Q: What surface does this nanobody cover on its target, a MoaD/ThiS family protein from Lactobacillaceae?

Target: MVTVQLRGIAEGRLGVNHIAYDLRLGSKVKDMIKKVVSLDEDLKHNIFNTTLNEPRKLCRVLVNGELAQFNQTLKTTDSVALVGVVTCDG

Starting nanobody: DVQLVESGGGLVQPGGSLRLSCAASESDFAINNWAWYRQGPGEQRELVAVIFSKGTMGYADSVKGRFTISRDNAKNMVYLLMSNLRPEDTAVYYCNRYKAGPWGQGTQVTVSS

Modelled complex:
Amino acid sequence: MVTVQLRGIAEGRLGVNHIAYDLRLGSKVKDMIKKVVSLDEDLKHNIFNTTLNEPRKLCRVLVNGELAQFNQTLKTTDSVALVGVVTCDG
Amino acid sequence: DVQLVESGGGLVQPGGSLRLSCAASESDFAINNWAWYRQGPGEQRELVAVIFSKGTMGYADSVKGRFTISRDNAKNMVYLLMSNLRPEDTAVYYCNRYKAGPWGQGTQVTVSS
Repeated sequence: MVTVQLRGIAEGRLGVNHIAYDLRLGSKVKDMIKKVVSLDEDLKHNIFNTTLNEPRKLCRVLVNGELAQFNQTLKTTDSVALVGVVTCDG
Repeated sequence: DVQLVESGGGLVQPGGSLRLSCAASESDFAINNWAWYRQGPGEQRELVAVIFSKGTMGYADSVKGRFTISRDNAKNMVYLLMSNLRPEDTAVYYCNRYKAGPWGQGTQVTVSS
């Protein structure tokens, strides 16, 4: 398990600030994003490009405080935040 | 529709623990997502924890690391284990399907020295 902090649109749609993610479901950042957005259909539409089966270019994830690549591998010791990309509009 | 009975609230000292229970009369309990909400005096009801049908759990910042949500699909029960309670956790606590209403009467939790 890794704890994923939610900010921006993910926080707003899901109503919670943290999600427990099981790395056995996929250890890459993009796998985590796919799982989190699957919890809400509007969130999925806003963050994930279902045609290309990948997160939208402007989706941002921080791992240990630094911007992560979507193919980056997560570990249980990592500090992970899904921050989204368009937070200025509310 | 669904009938919800919240229980387990009470008066507890700061730093204490309580376990809330929610009995839900619903044939589709296992496929639904369940949540705990709370409403403090003069405040709007806020979501504090969610457990999804496939087991993913989520928490608000205010309770992360202190509260644990769980479910028992065989008994149609949802639980909230609250640890290290603070006076700001004082509220009426409600369970329901995630992002659903209407609401039951809830269970009062009061954290006071």

A: It covers an exposed strand edge, a neighbouring helix and the adjoining loops. Structures and outcomes alike are computed, with each effect judged by a prediction of the interface and nothing measured in a lab.

Numbered sequentially along each chain, the binder's CDR2 residues M57 and Y59 pair backbone to backbone with target N17, H18 and A20. Binder L47 and V50 rest on target V16, while CDR3 reaches target R13, L14 and D40.

Q: Binder K54 grazes target K35, T56 rests on target I19, and Y98 lies against target L14, hydrogen-bonding to its backbone. Would a K54Y, T56V, Y98K variant outcompete the start?

A: No, it is predicted to lose. It has no reliable placement on the target, and no single substitution can be blamed.

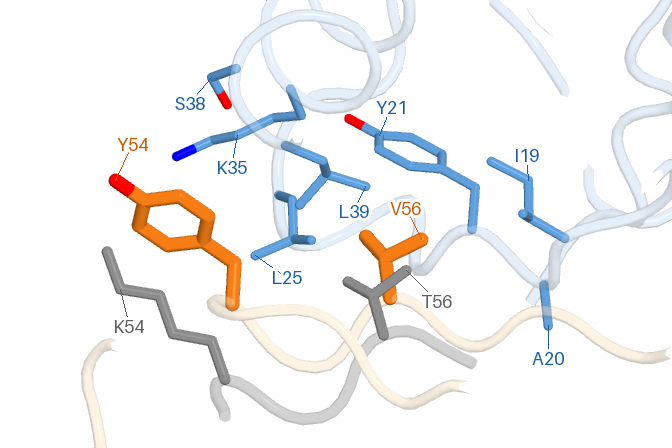
T56V and K54Y near target I19, Y21 and K35, with old side chains gray, new ones orange and target residues blue. Each close-up shows one of several predicted models, with close polar atoms joined by dashes; the description keeps to bonds found in a majority of the models.

Q: Binder G58 skims the target strand that Y59 pairs with. Would I regret ordering G58A, Y59D and Y98S together?

A: Probably; predicted binding gets much worse. With no convincing bound structure, the three effects cannot be separated.

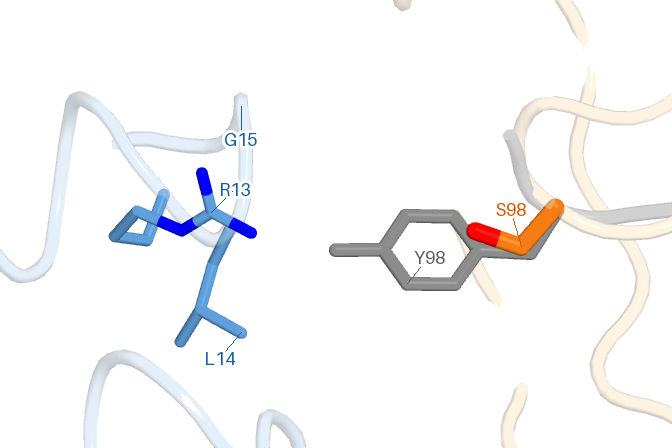
Y98S, laid onto the earlier pose, beside target R13, L14 and G15.

Q: Would Y98V alone, changing the contact with target L14, make the binder better?

A: Probably not; it looks far worse in the prediction, with no dependable docking. Valine may be too short to replace tyrosine, and it lacks the hydroxyl.

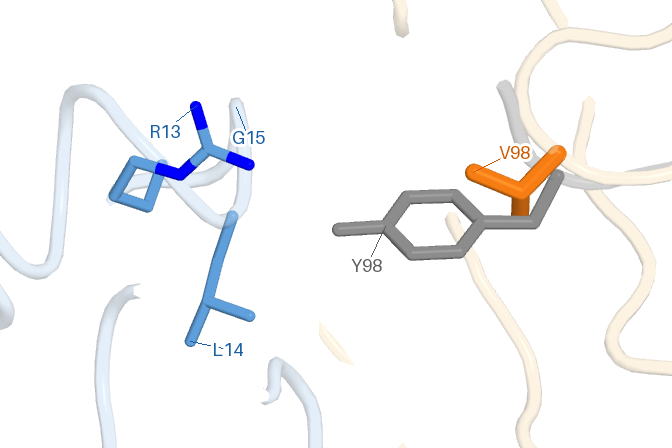
Y98V, laid onto the earlier pose, near target R13, L14 and G15.

Q: Y98F keeps the ring that meets target L14. Is it an upgrade?

A: No, it is a large predicted downgrade, again without a trustworthy placement. Only the hydroxyl is removed, suggesting that this design relies on its hydrogen bond.

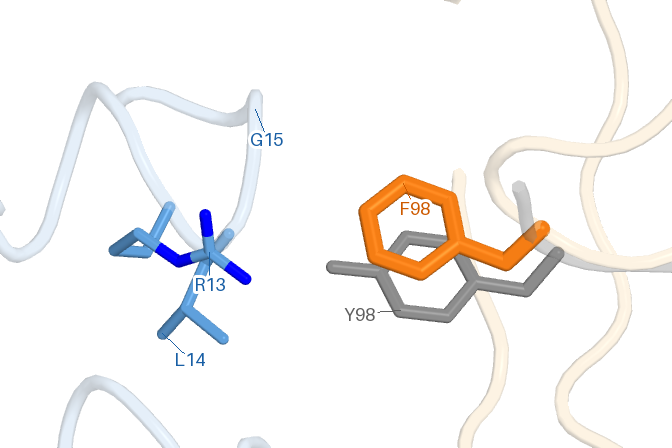
Y98F beside target R13, L14 and G15.

Q: Binder V50 touches target V16, T56 touches target I19, and Y59 pairs with the strand. Is a V50M, T56I, Y59H variant a stronger binder?

A: No, it is expected to be weaker. Its position is too uncertain for contacts to explain why.

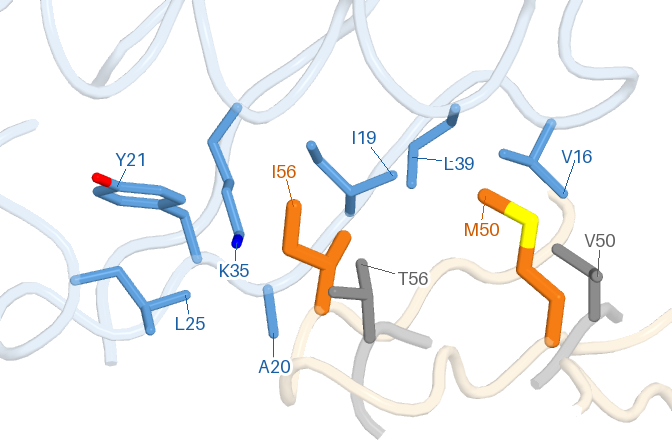
T56I and V50M around target V16, I19 and L39.

Q: Binder K99 forms a salt bridge with target D40 and bonds to the backbone of the similarly charged R13. Does K99R enhance affinity?

A: No, computed affinity is comparable. Arginine keeps the charge and the same contacts, which probably explains the tie, although binder D61 gains a salt bridge with target R7. The start remains the working design.

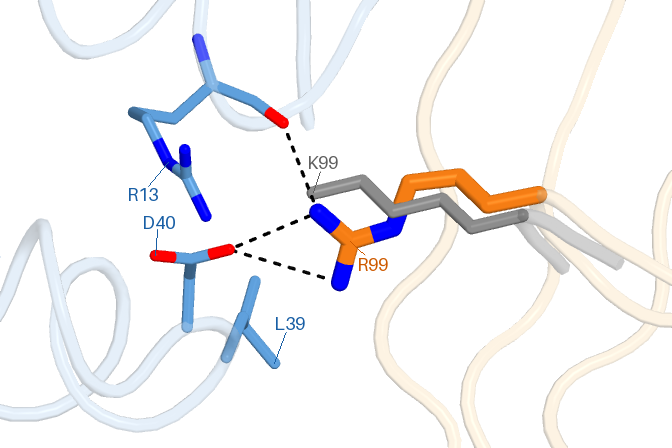
K99R with target R13, L39 and D40.

Q: Binder F52 leans on target L39, while G58 and Y59 follow the strand. Would F52L, G58L and Y59F outcompete the working design?

A: No, the variant is predicted to lose badly, with no credible arrangement. Leucine in place of glycine might crowd the strand, but that change is not isolated.

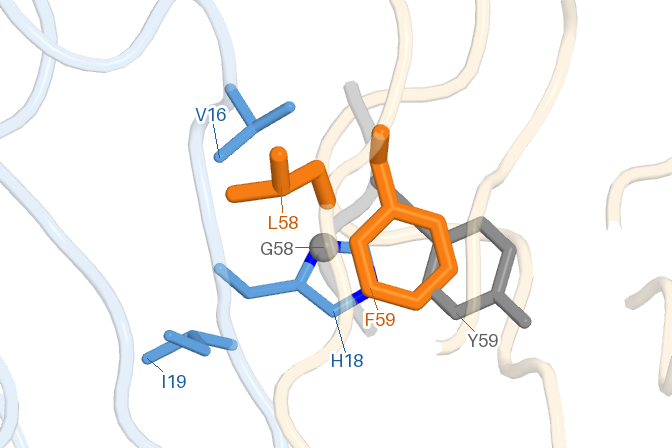
Y59F and G58L beside target V16, H18 and I19.

Q: Would I regret ordering just F52V, at that contact with target L39?

A: Probably; modelled binding gets worse. No clear pose emerges, perhaps because valine gives up the ring's packing and offers nothing in exchange.

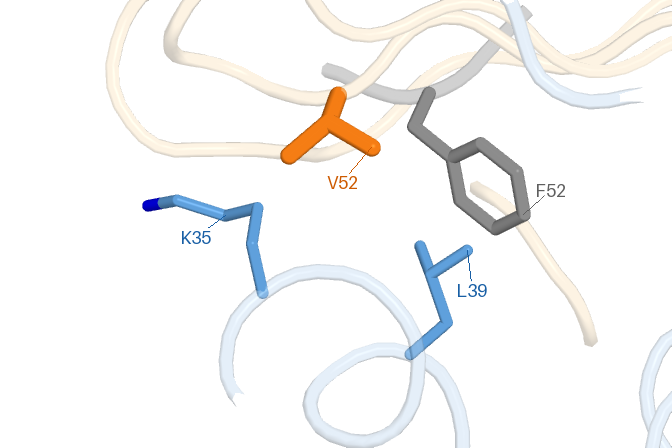
F52V near target K35 and L39.

Q: F52 still meets target L39, K54 grazes target K35, and binder A100 has no lasting contact. Would F52N, K54Y and A100S make the binder better?

A: Probably, yes. Predicted binding improves, and this becomes the working design. N52 stays against target L39 and hydrogen-bonds to S38 and the K35 backbone. Y54 lies on target K35 and S38, while S100 has no steady partner. Binder N33 gains bonds to the backbone of target S38 and L39, and V50 reaches L39, though T56 loosens from target I19. A better grip on the helix is the likely reason, but no substitution earns sole credit.

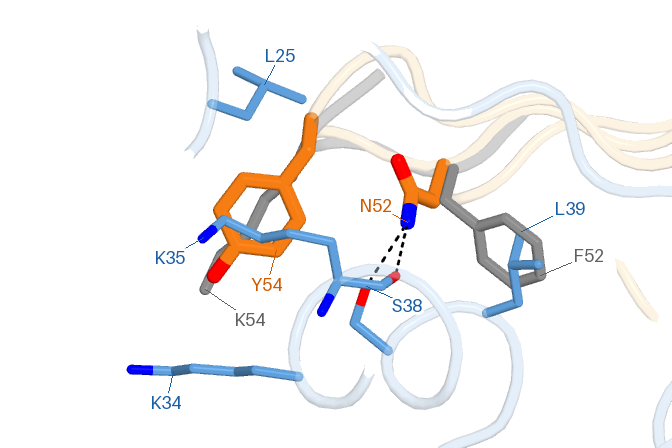
F52N and K54Y by target K35, S38 and L39, with the old binder laid onto the new pose.

Q: Is Y54T, replacing the ring on target K35 and S38, an upgrade?

A: No, it is a predicted downgrade. Threonine only brushes target L25 and K35, and the lost hydrogen bonds include those from binder N33 and N52 to the backbone of target S38 and K35. The ring plausibly steadies its neighbours against the helix.

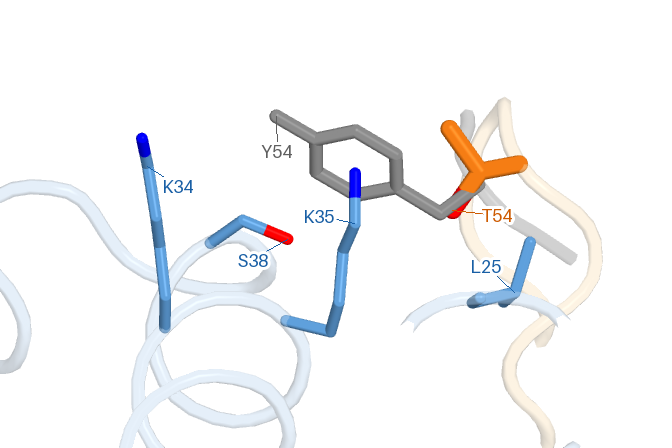
Y54T near target L25, K35 and S38.

Q: Binder T56 now sits loosely between the target's strand and helix, near I19, Y21, K35 and V36. Is the T56L variant a stronger binder?

A: No, it is expected to bind about as well, so T56 stays. Leucine contacts all four, but binder N33 and Y98 lose bonds to the backbone of target L39 and R13, possibly cancelling the gain.

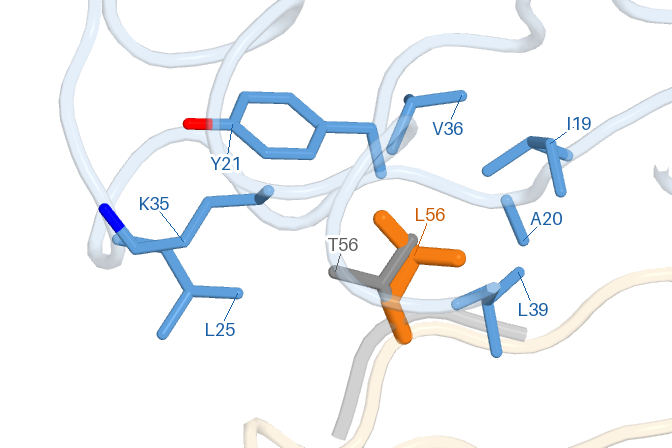
T56L among target I19, Y21, K35 and V36.

Q: Does T56V, in the same loose spot, enhance affinity?

A: Yes, predicted affinity is enhanced, and V56 joins the working design. It nestles against target Y21 and K35, while binder N33 gains packing with target L39 and loses its bond to S38. Valine swaps threonine's hydroxyl for a methyl, which probably suits this largely nonpolar groove without leucine's bulk.

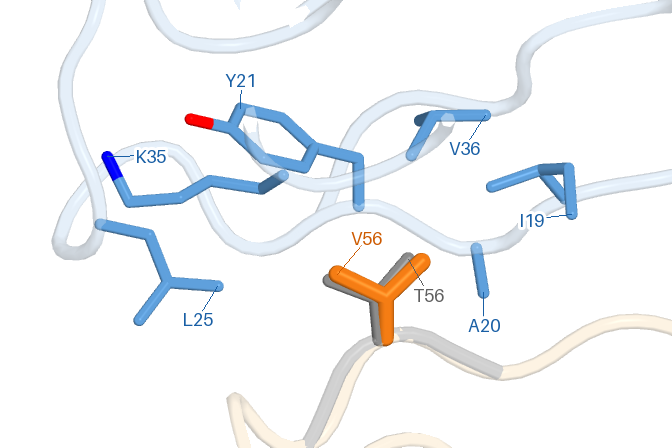
T56V among target I19, Y21, K35 and V36.

Q: Binder N33 and N52 hydrogen-bond to the target helix, and Y98 touches target L14 and L39. Would N33E, N52L and Y98N outcompete the working design?

A: No, the prediction is a heavy loss, with no secure placement. Disturbing three hydrogen-bonding side chains at once is a plausible cause.

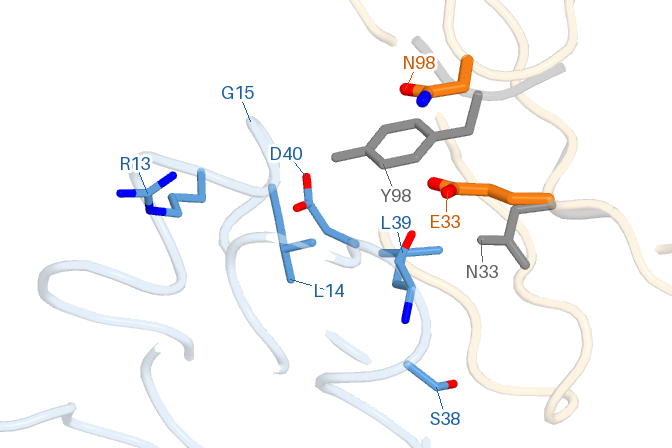
Y98N and N33E, laid onto the earlier pose, near target L14, S38, L39 and D40.

Q: With V56 in the groove, Y59 along the strand and Y98 on target L14, would I regret ordering V56M, Y59Q and Y98T?

A: Probably; computed binding gets far worse. The complex is too uncertain to show which substitution matters.

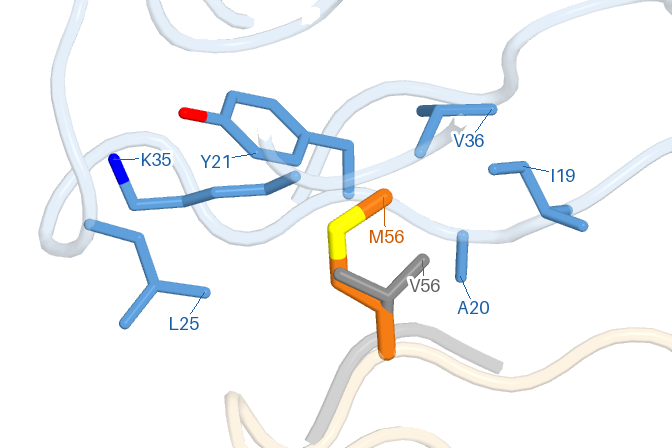
V56M near target Y21, K35 and V36.

Q: Binder N32 has no stable contact, M57 touches target M1 and A20, and Y98 still bonds to target L14. Would N32E, M57Q and Y98K make the binder better?

A: Probably, yes. Modelled binding improves, and all three are carried forward. K98 trades tyrosine's contacts for a salt bridge with target D40. Q57 keeps the backbone pairing with target A20, E32 has no regular partner, and V56 adds contacts with target V36 and L39. The charge pair may help, but it is not isolated. Y98K also appears in an earlier losing variant, so its value may depend on its neighbours.

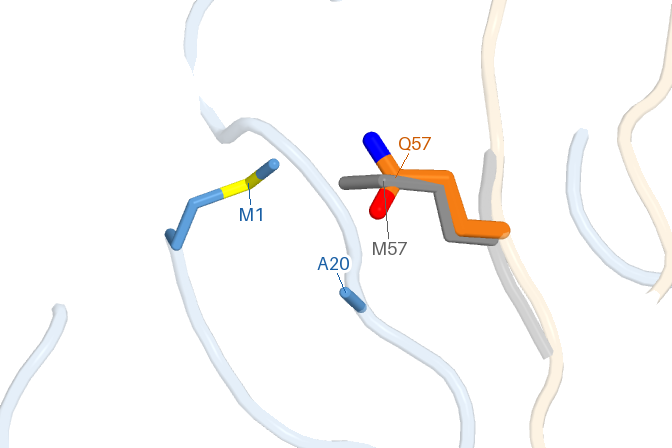
M57Q beside target M1 and A20.

Q: Binder V56 now touches target Y21, K35, V36 and L39. Is V56Q an upgrade?

A: No, it is a steep predicted downgrade, with no reliable bound structure. A longer, polar side chain probably fits poorly among these nonpolar surfaces.

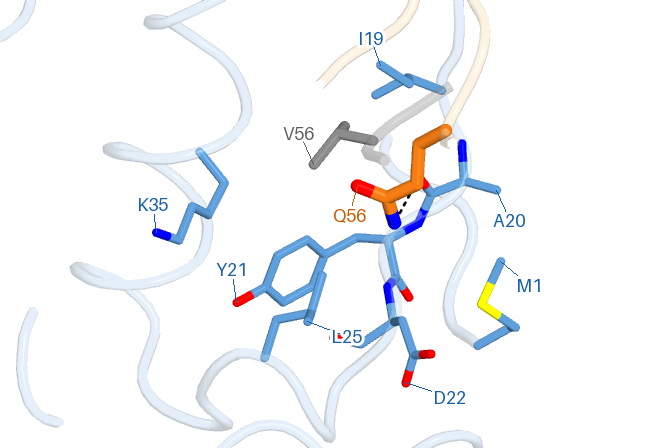
V56Q near target I19, Y21, L25 and K35.

Q: Which design is best overall?

A: The one carrying N32E, F52N, K54Y, T56V, M57Q, Y98K and A100S. Its predicted binding is far better than the start's, though the modelled interface is only moderately confident.

Its sequence: DVQLVESGGGLVQPGGSLRLSCAASESDFAIENWAWYRQGPGEQRELVAVINSYGVQGYADSVKGRFTISRDNAKNMVYLLMSNLRPEDTAVYYCNRKKSGPWGQGTQVTVSS

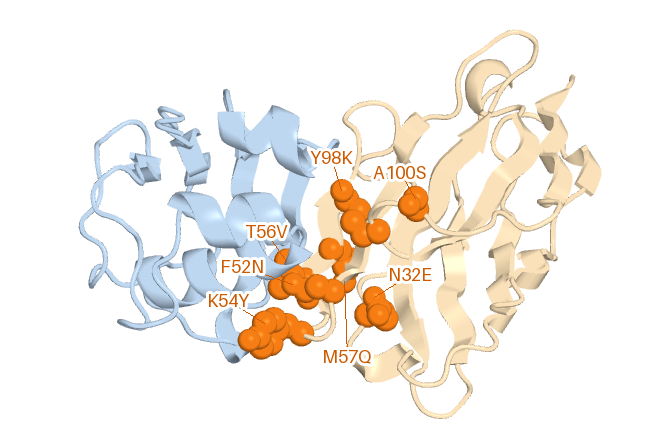
The whole final complex, with the target pale blue, the binder pale orange and side chains that differ from the start as orange spheres.

Q: What does this target want from a binder?

A: The predictions favor backbone pairing from binder positions 57 and 59 to the target strand, with nonpolar L47 and V50 covering target V16. Against the helix, they favor hydrogen-bonding asparagines at 33 and 52, a tyrosine at 54 and a compact, nonpolar valine at 56. In the best design, lysines at 98 and 99 meet target D40 and D42. Several of these preferences rest on combined substitutions or contacts alone.

They disfavor glutamine at 56, threonine at 54 and valine at 52, and leucine at 56 adds contacts without predicted benefit. Where binder Y98 bonds to target L14, they argue against removing its hydroxyl with no other interaction to take its place.